Mutating a minibinder against a pyridoxamine 5'-phosphate oxidase domain

The binder covered a surface built mostly of strands, with nonpolar side chains set among polar ones, and reached onto a helix near the target's C terminus. The target was a pyridoxamine 5'-phosphate oxidase N-terminal domain-containing protein, and the binder had 77 residues and three helices.

Target sequence: MSASHVNHKYMKIDVHIEKFILSADSKALATYGKNLNVVPVSSVKVVNGNIWLINYFMDKTLTNILINQSVAFVCWKKMMGYQIKGTAEYKTEGEDFNNAIEWIKEILPERVVKGLVILIPEEIHDIAPAKDTLKEFQASGN

Starting binder: SKYMSEKEMLKFLEFLAKKAGFDDKKEQRQFAENMLKVLKFQREKNGLDDEDFEETLAVMAAYAALVLQALKEQAEQ

Predicted structure:
């Protein structure tokens, strides 16, 4: 099976969403393997419609990805944001990894890149308001 | 106080996990601790005041809980 058949489940990221991803001040990666895990991510780039996430300190996240490649990337600024669900690949060598190393050397030369997570987007959703959740919590006697 | 204490935030986050479908209290606690750590990190990075932080915590944590439950369901298929 050729590599071209593996990626038919992708979707395009609209330019305005790509710009938001790059400019959002808060970014996180959610994974679920044996346990749930959410970590902040700081070095994010969109390359050929895929999302590059740099692993500086991931541990449980990587274990989860090996068990369950379905992940969710969340980015936001104030009350605006996007959830991007997709399939993650993890690279510690090869052309994409080497390009990620060069990218980080230019912008954060003191950082040590352990690896590259490539998220292949499958679903993009606006972050919907969590209507009245705080009122519900307060009403529950907490 | 006008804003939630850290203890109150953890209880609220556990409530959000339960509301999203996490019925296991251990997972509710894992979500709450993990999510508060992420949100505090982002607050420090971005210089959010108390009002903006509490607002983003309420919305972003609720959304994160729903997406994590969906990922859990996929993993258990």
């Amino acid at each position: 099976m050729s590599a071209s058949h593996v990626n038919h489940k992708y979707m395009k990221i609209d330019v305005h969403i790509e710009k938001f991803i790059l400019s959002a001040d808060s970014k996180a990666l959610a994974t679920y393997g044996k346990n749930l895990n959410v970590v902040p991510v700081s070095s994010v780039k969109v390359v050929n419609g895929n999302i590059w996430l740099i692993n500086y300190f991931m541990d449980k996240t990587l274990t989860n990805i090996l068990i369950n490649q379905s992940v969710a990337f969340v980015c936001w600024k104030k009350m605006m944001g996007y959830q991007i669900k997709g399939t993650a690949e993890y690279k510690t060598e090869g052309e994409d990894f080497n390009n990620a190393i060069e990218w980080i050397k230019e912008i954060l030369p003191e950082r040590v890149v352990k690896g590259l997570v490539i998220l292949i987007p499958e679903e993009i959703h606006d972050i919907a308001p969590a209507k009245d959740t705080l009122k519900e919590f307060q009403a529950s006697g907490n | 106080s006008k804003y939630m204490s850290e203890k109150e935030m953890l209880k609220f986050l556990e409530f959000l996990a339960k509301k999203a479908g996490f019925d296991d209290k251990k997972e509710q606690r894992q979500f709450a601790e993990n999510m508060l750590k992420v949100l505090k990190f982002q607050r420090e990075k971005n210089g959010l005041d108390d009002e903006d932080f509490e607002e983003t915590l309420a919305v972003m944590a609720a959304y994160a809980a729903l997406v994590l439950q969906a990922l859990k369901e996929q993993a258990e298929q």

All structures and binding outcomes here were predicted by computer, not measured. Each variant was made from, and compared with, the best design so far, called the template. Residues belong to the binder unless labelled as the target's.

Variant 1. Q to E at position 74 and A to F at position 75 — predicted call: better. On helix 3, Q74 had only grazed target S70, whereas E74 hydrogen-bonded to it and formed a salt bridge with target K85. A75 had touched target N68, and the larger ring also reached target Y32, G33 and I67. Charge pairing, added burial or both may have helped. This variant became the template.

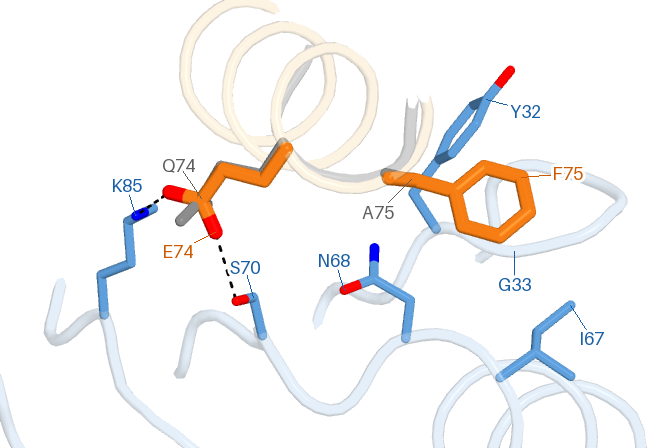
Q to E at position 74 and A to F at position 75 (old side chains gray, new ones orange) beside target Y32, G33, I67, N68, S70 and K85 (blue). In every panel, a dashed line is a polar contact in that particular model; some don't hold up in repeat predictions, and the text doesn't count them.

Variant 2. Against the target, F to Y at position 12 with L to A at position 71 made for a far worse predicted binder. Y12, on helix 1, kept the ring's contacts and added a hydrogen bond to target T133. On helix 3, A71 retained a backbone hydrogen bond to target N68 but gave up leucine's packing against target A30, T31, S70, V71 and K85. The E74 salt bridge also disappeared. Lost packing seemed the likeliest cause.

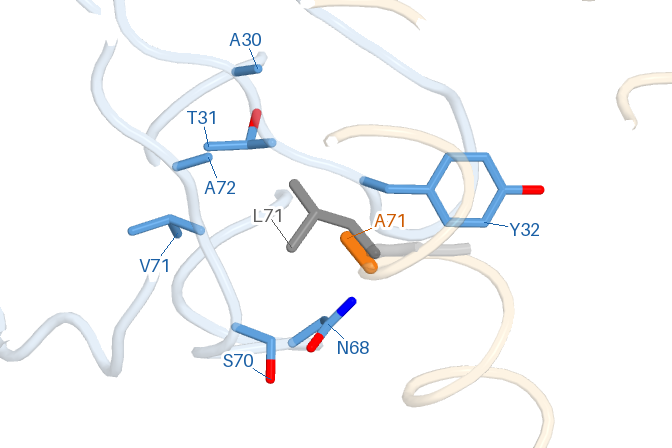
L to A at position 71, with target A30, T31, N68, S70 and V71.

Variant 3. V to I at position 59 and F to K at position 75 were expected to lower affinity for the target. I59, on helix 3, met target M79 as valine had. K75 kept the ring's neighbours and added a hydrogen bond to the backbone of target G33, while Q30 lost its bond to target N35. These contacts did not clearly explain the decline, though partly burying a flexible, charged side chain may have been costly.

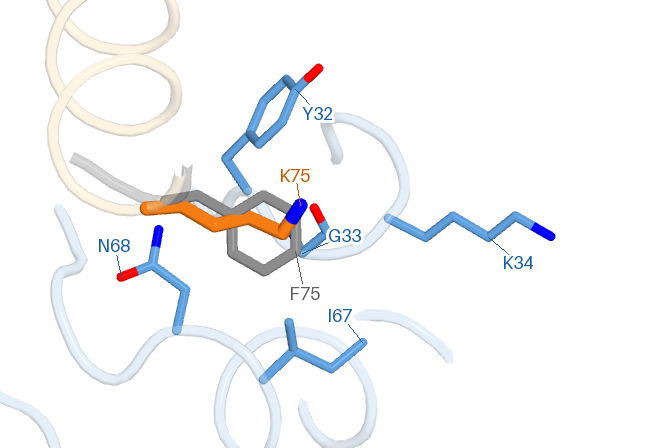
F to K at position 75, with target Y32, G33, K34, I67 and N68.

Variant 4. With F to Y at position 12 and L to S at position 71, predicted binding ranked far below the template's. Y12 hydrogen-bonded to target T133 and the backbone of target L134. Like alanine, S71 kept only the backbone bond to target N68. This again suggested a need for nonpolar bulk at 71, although both variants carried Y12, so its effect could not be separated.

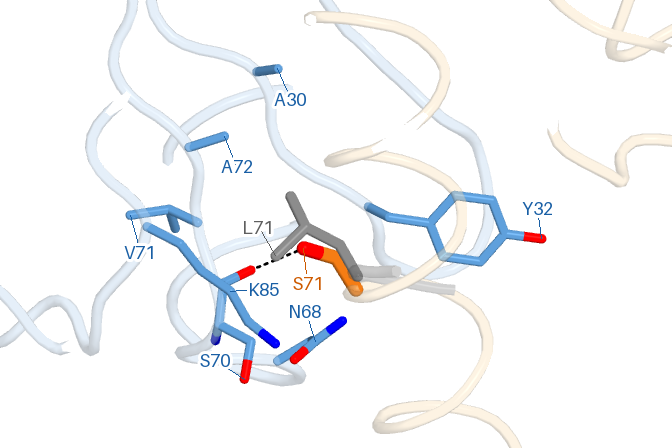
L to S at position 71, with target A30, N68, S70, V71 and K85.

Variant 5. Computed for F to L at position 22 and E to V at position 55: much weaker binding. In the template, loop residue F22 rested against target L36, and E55 on helix 3 brushed target M79. The variant could not be placed reliably on the target, so its contacts offered no explanation.

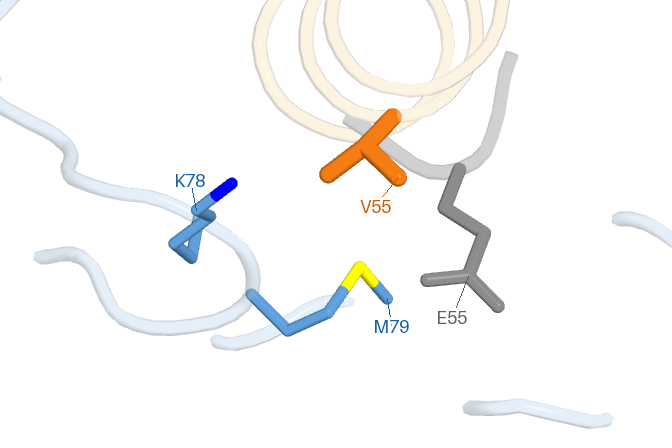
E to V at position 55, with target K78 and M79.

Variant 6. The predicted effect of F to Y at position 41 and E to K at position 44 was stronger binding. Both lay on helix 2. Y41 leaned on target P40 as phenylalanine had, and neither residue at 44 made a lasting target contact. Some contacts elsewhere were lost, including that of N34 with target N37, so the interface did not explain the gain. Both mutations joined the template.

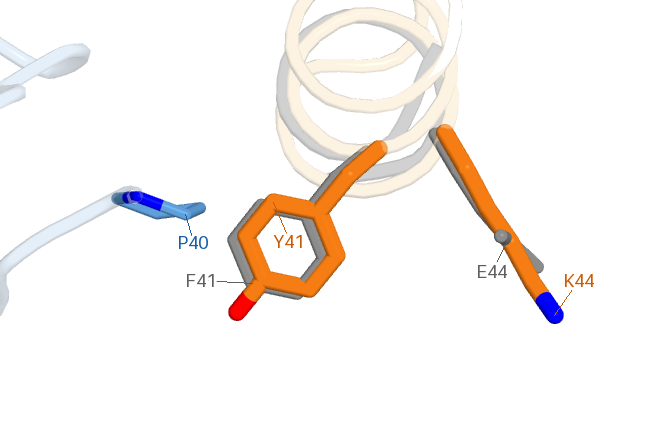
F to Y at position 41 and E to K at position 44, with target P40.

Variant 7. K to E at position 11 and F to D at position 75 — predicted call: far worse. K11, on helix 1, had lain against target F137, and F75 had covered the patch around target Y32 and I67. No dependable complex emerged. A short, charged aspartate plausibly suited that patch poorly, but the charge reversal at 11 could also have mattered.

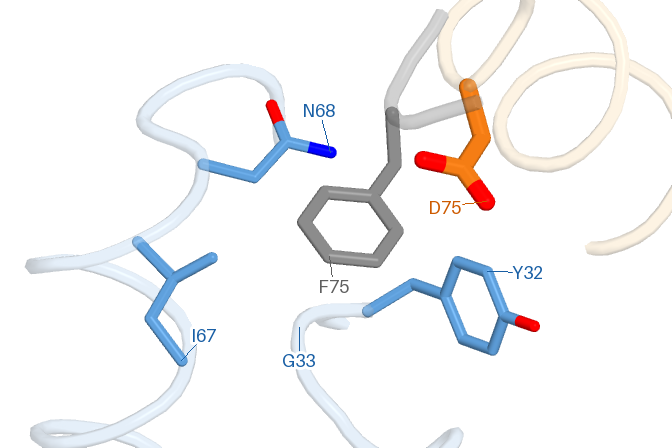
F to D at position 75, with target Y32, G33, I67 and N68.

Variant 8. E to F at position 8 with F to Y at position 22 made for a far worse binder in the prediction. E8, on helix 1, had skimmed target F137, and F22 had contacted target L36. The variant's placement was uncertain. A hydroxyl near that leucine might have been unfavorable, as might the new ring at 8.

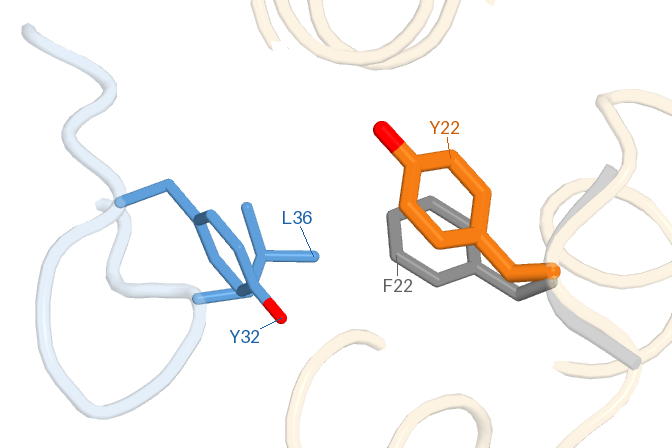
F to Y at position 22, with target Y32 and L36.

Variant 9. E to K at position 27 and A to P at position 70 were expected to lower affinity sharply. E27, on helix 2, had both packed against and hydrogen-bonded to target Y32, while A70 had just reached target K85. No convincing arrangement was found. Lysine cannot accept a hydrogen bond as glutamate does, and proline may have distorted helix 3.

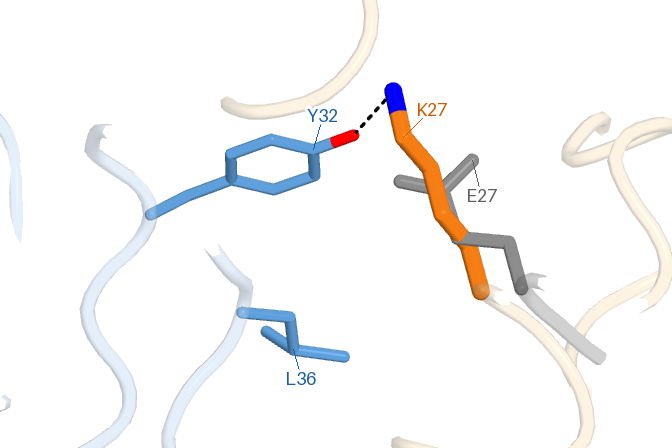
E to K at position 27, with target Y32 and L36.

Variant 10. With M to L at position 4 and E to I at position 74, the binder was predicted to rank below the template. Loop residue 4 lost its contact with target L134. I74 traded glutamate's side-chain hydrogen bond and salt bridge for packing against target Y32, S70, V71 and A72, plus a backbone bond to target N68. The binder shifted, and K45 and N46 lost hydrogen bonds to target D25 and S26, respectively. The new packing apparently did not offset these losses.

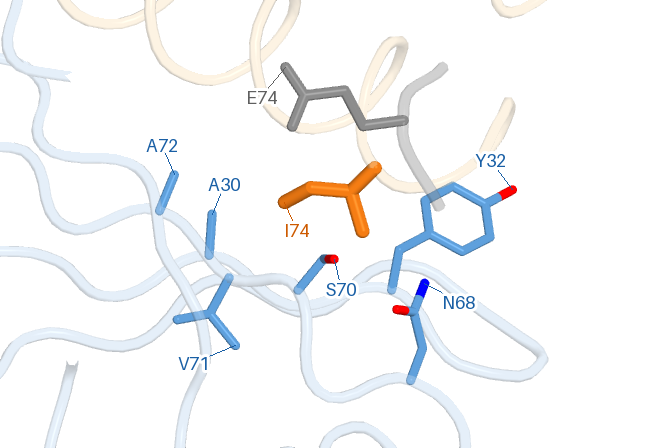
E to I at position 74, with the old binder laid onto the new pose beside target Y32, N68, S70, V71 and A72.

Variant 11. Computed for E to F at position 27 and L to V at position 39: much weaker binding. The new contacts could not be assigned with confidence. Phenylalanine could not have reproduced the hydrogen bond from E27 to target Y32. L39 had only grazed target W76, but branched valine may have suited helix 2 less well.

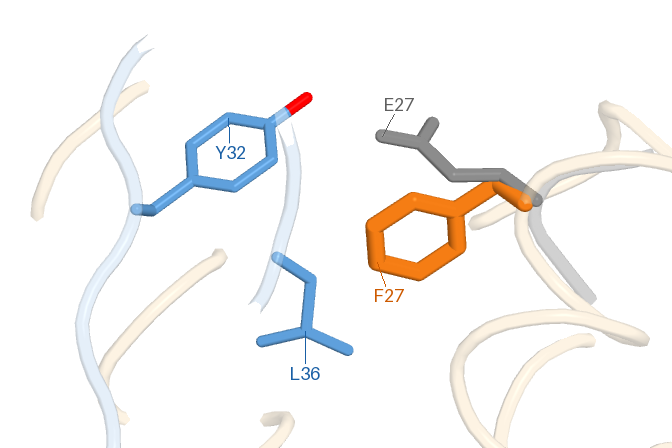
E to F at position 27, with target Y32 and L36.

Variant 12. The modelled effect of V to A at position 38 and L to A at position 39 was that binding became far weaker. Binder V38 had nestled against target V38 and P40, with binder L39 at the edge of target W76. Trimming both side chains probably removed useful nonpolar surface from helix 2, though there was no trustworthy complex to confirm it.

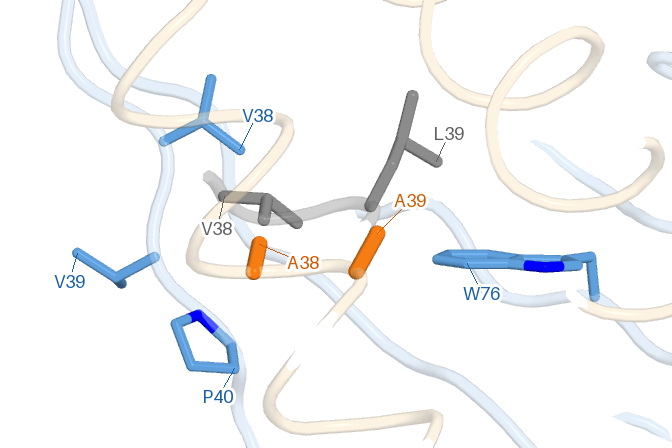
V to A at position 38 and L to A at position 39, with target V38, V39, P40 and W76.

Variant 13. N to R at position 46 and V to H at position 67 — predicted call: far worse. N46, on helix 2, had touched target D25 and hydrogen-bonded to target S26. V67, on helix 3, had fitted against target A72 and Q83. Either larger replacement might have crowded its site, but the binding geometry remained unresolved.

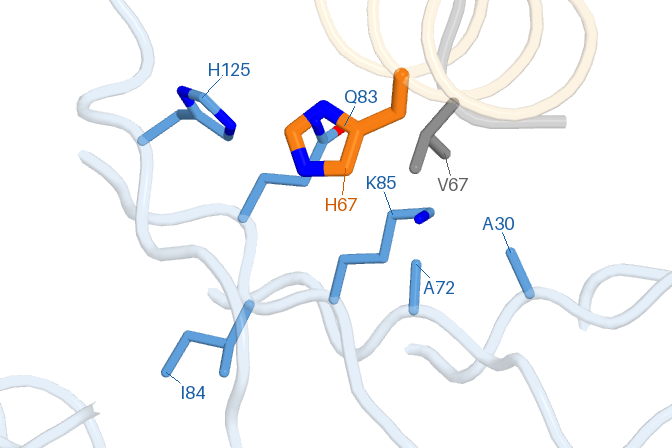
V to H at position 67, with the variant laid onto the earlier design's pose beside target A30, A72, Q83 and K85.

Variant 14. Against the target, K to L at position 19 with T to S at position 56 made for a far worse modelled binder. On helix 1, K19 had formed a salt bridge with target E136, whereas L19 found no stable partner. On helix 3, S56 lacked threonine's methyl group and kept only a faint contact with target W76. Either loss could have contributed.

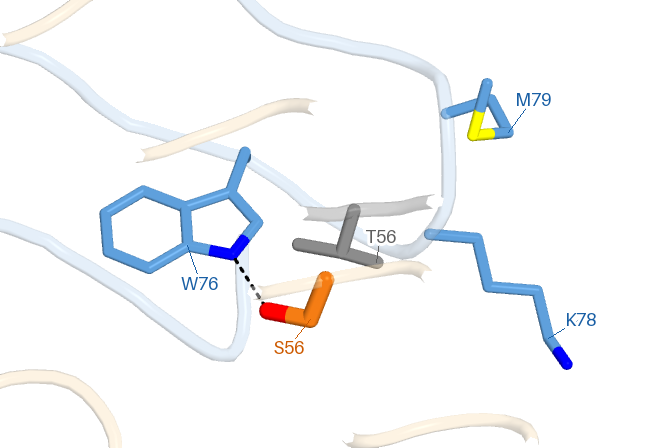
T to S at position 56, with target W76, K78 and M79.

Variant 15. L to D at position 39 and Y to L at position 63 were expected to reduce affinity greatly. D39 lost leucine's light contact with target W76. Y63, on helix 3, had lain against target I127 and A128 and hydrogen-bonded to the latter's backbone. L63 met target V74, W76 and I127 without that bond. M4, F12 and F15 also lost contacts with the target's C-terminal helix, suggesting a disturbance beyond the mutated sites.

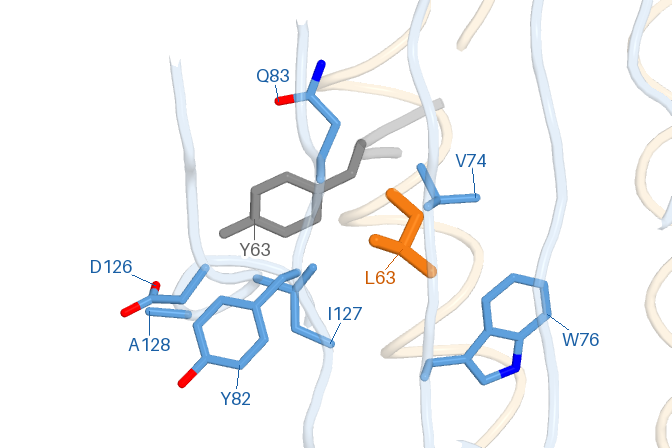
Y to L at position 63, with target V74, W76, I127 and A128.

Variant 16. With F to V at position 31 and F to L at position 75, computed binding fell far below the template's. F31, on helix 2, had covered target L36, and F75 the patch around target Y32. Both replacements stayed nonpolar, which hinted that size or ring shape mattered at one site or both. The modelled complex was too uncertain to say more.

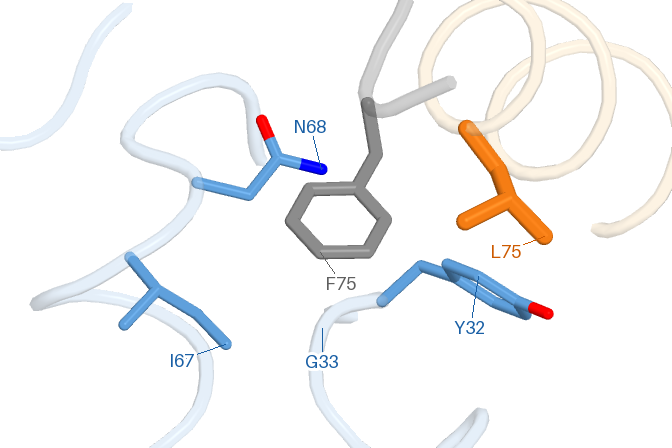
F to L at position 75, with the variant laid onto the earlier design's pose beside target Y32, G33, I67 and N68.

Variant 17. Computed for Q to F at position 42 and L to E at position 66: tighter binding. On helix 2, Q42 had touched and hydrogen-bonded to target S26. F42 gave up that bond but spread across target S26, K27, P40 and W76. Nearby, M35 gained contact with target V38, L39 settled against target W76, and N46 hydrogen-bonded to target D25. Position 66, on helix 3, had no persistent target contact before or after. The ring was therefore the more evident explanation, though its effect was not isolated. Both mutations were kept.

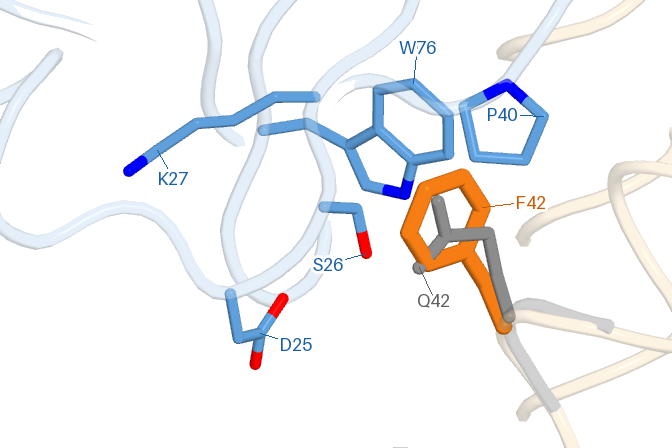
Q to F at position 42, with target D25, S26, K27, P40 and W76.

Variant 17 was the best design overall and was predicted to bind far better than the start, with a confidently modelled interface. It carried the new residues Y41, F42, K44, E66, E74 and F75.

Final binder: SKYMSEKEMLKFLEFLAKKAGFDDKKEQRQFAENMLKVLKYFRKKNGLDDEDFEETLAVMAAYAAEVLQALKEEFEQ

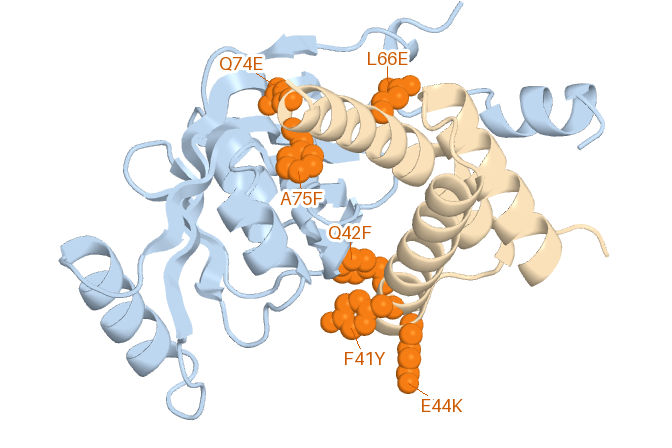
The whole final complex, with the target pale blue, the binder pale orange and the side chains that differ from the start as orange spheres.

The predictions favored broad nonpolar coverage of the target's strands, although the paired mutations left each single-position preference an inference. On helix 3, they favored leucine at 71 against target A30, T31 and V71, phenylalanine at 75 beside target Y32 and I67, compact valine at 67, and tyrosine at 63 near target I127 and A128. On helix 2, they favored V38, Y41 and F42 around target P40, with L39 and F42 against target W76. F22 and F31 covered target L36, while F12 and F15 lay along the target's C-terminal helix.

Around this packing, the predictions favored matched polar partners: E74 with target S70 and K85, K19 with target E136, E27 with target Y32, and N46 with target D25 and S26. They disfavored variants that replaced these partners, shrank the side chains at 31, 38, 39 or 71, altered the rings at 22, 63 or 75, or put proline in helix 3. Extra hydrogen bonds did not rescue predicted binding in the variants that lost the packing of L71.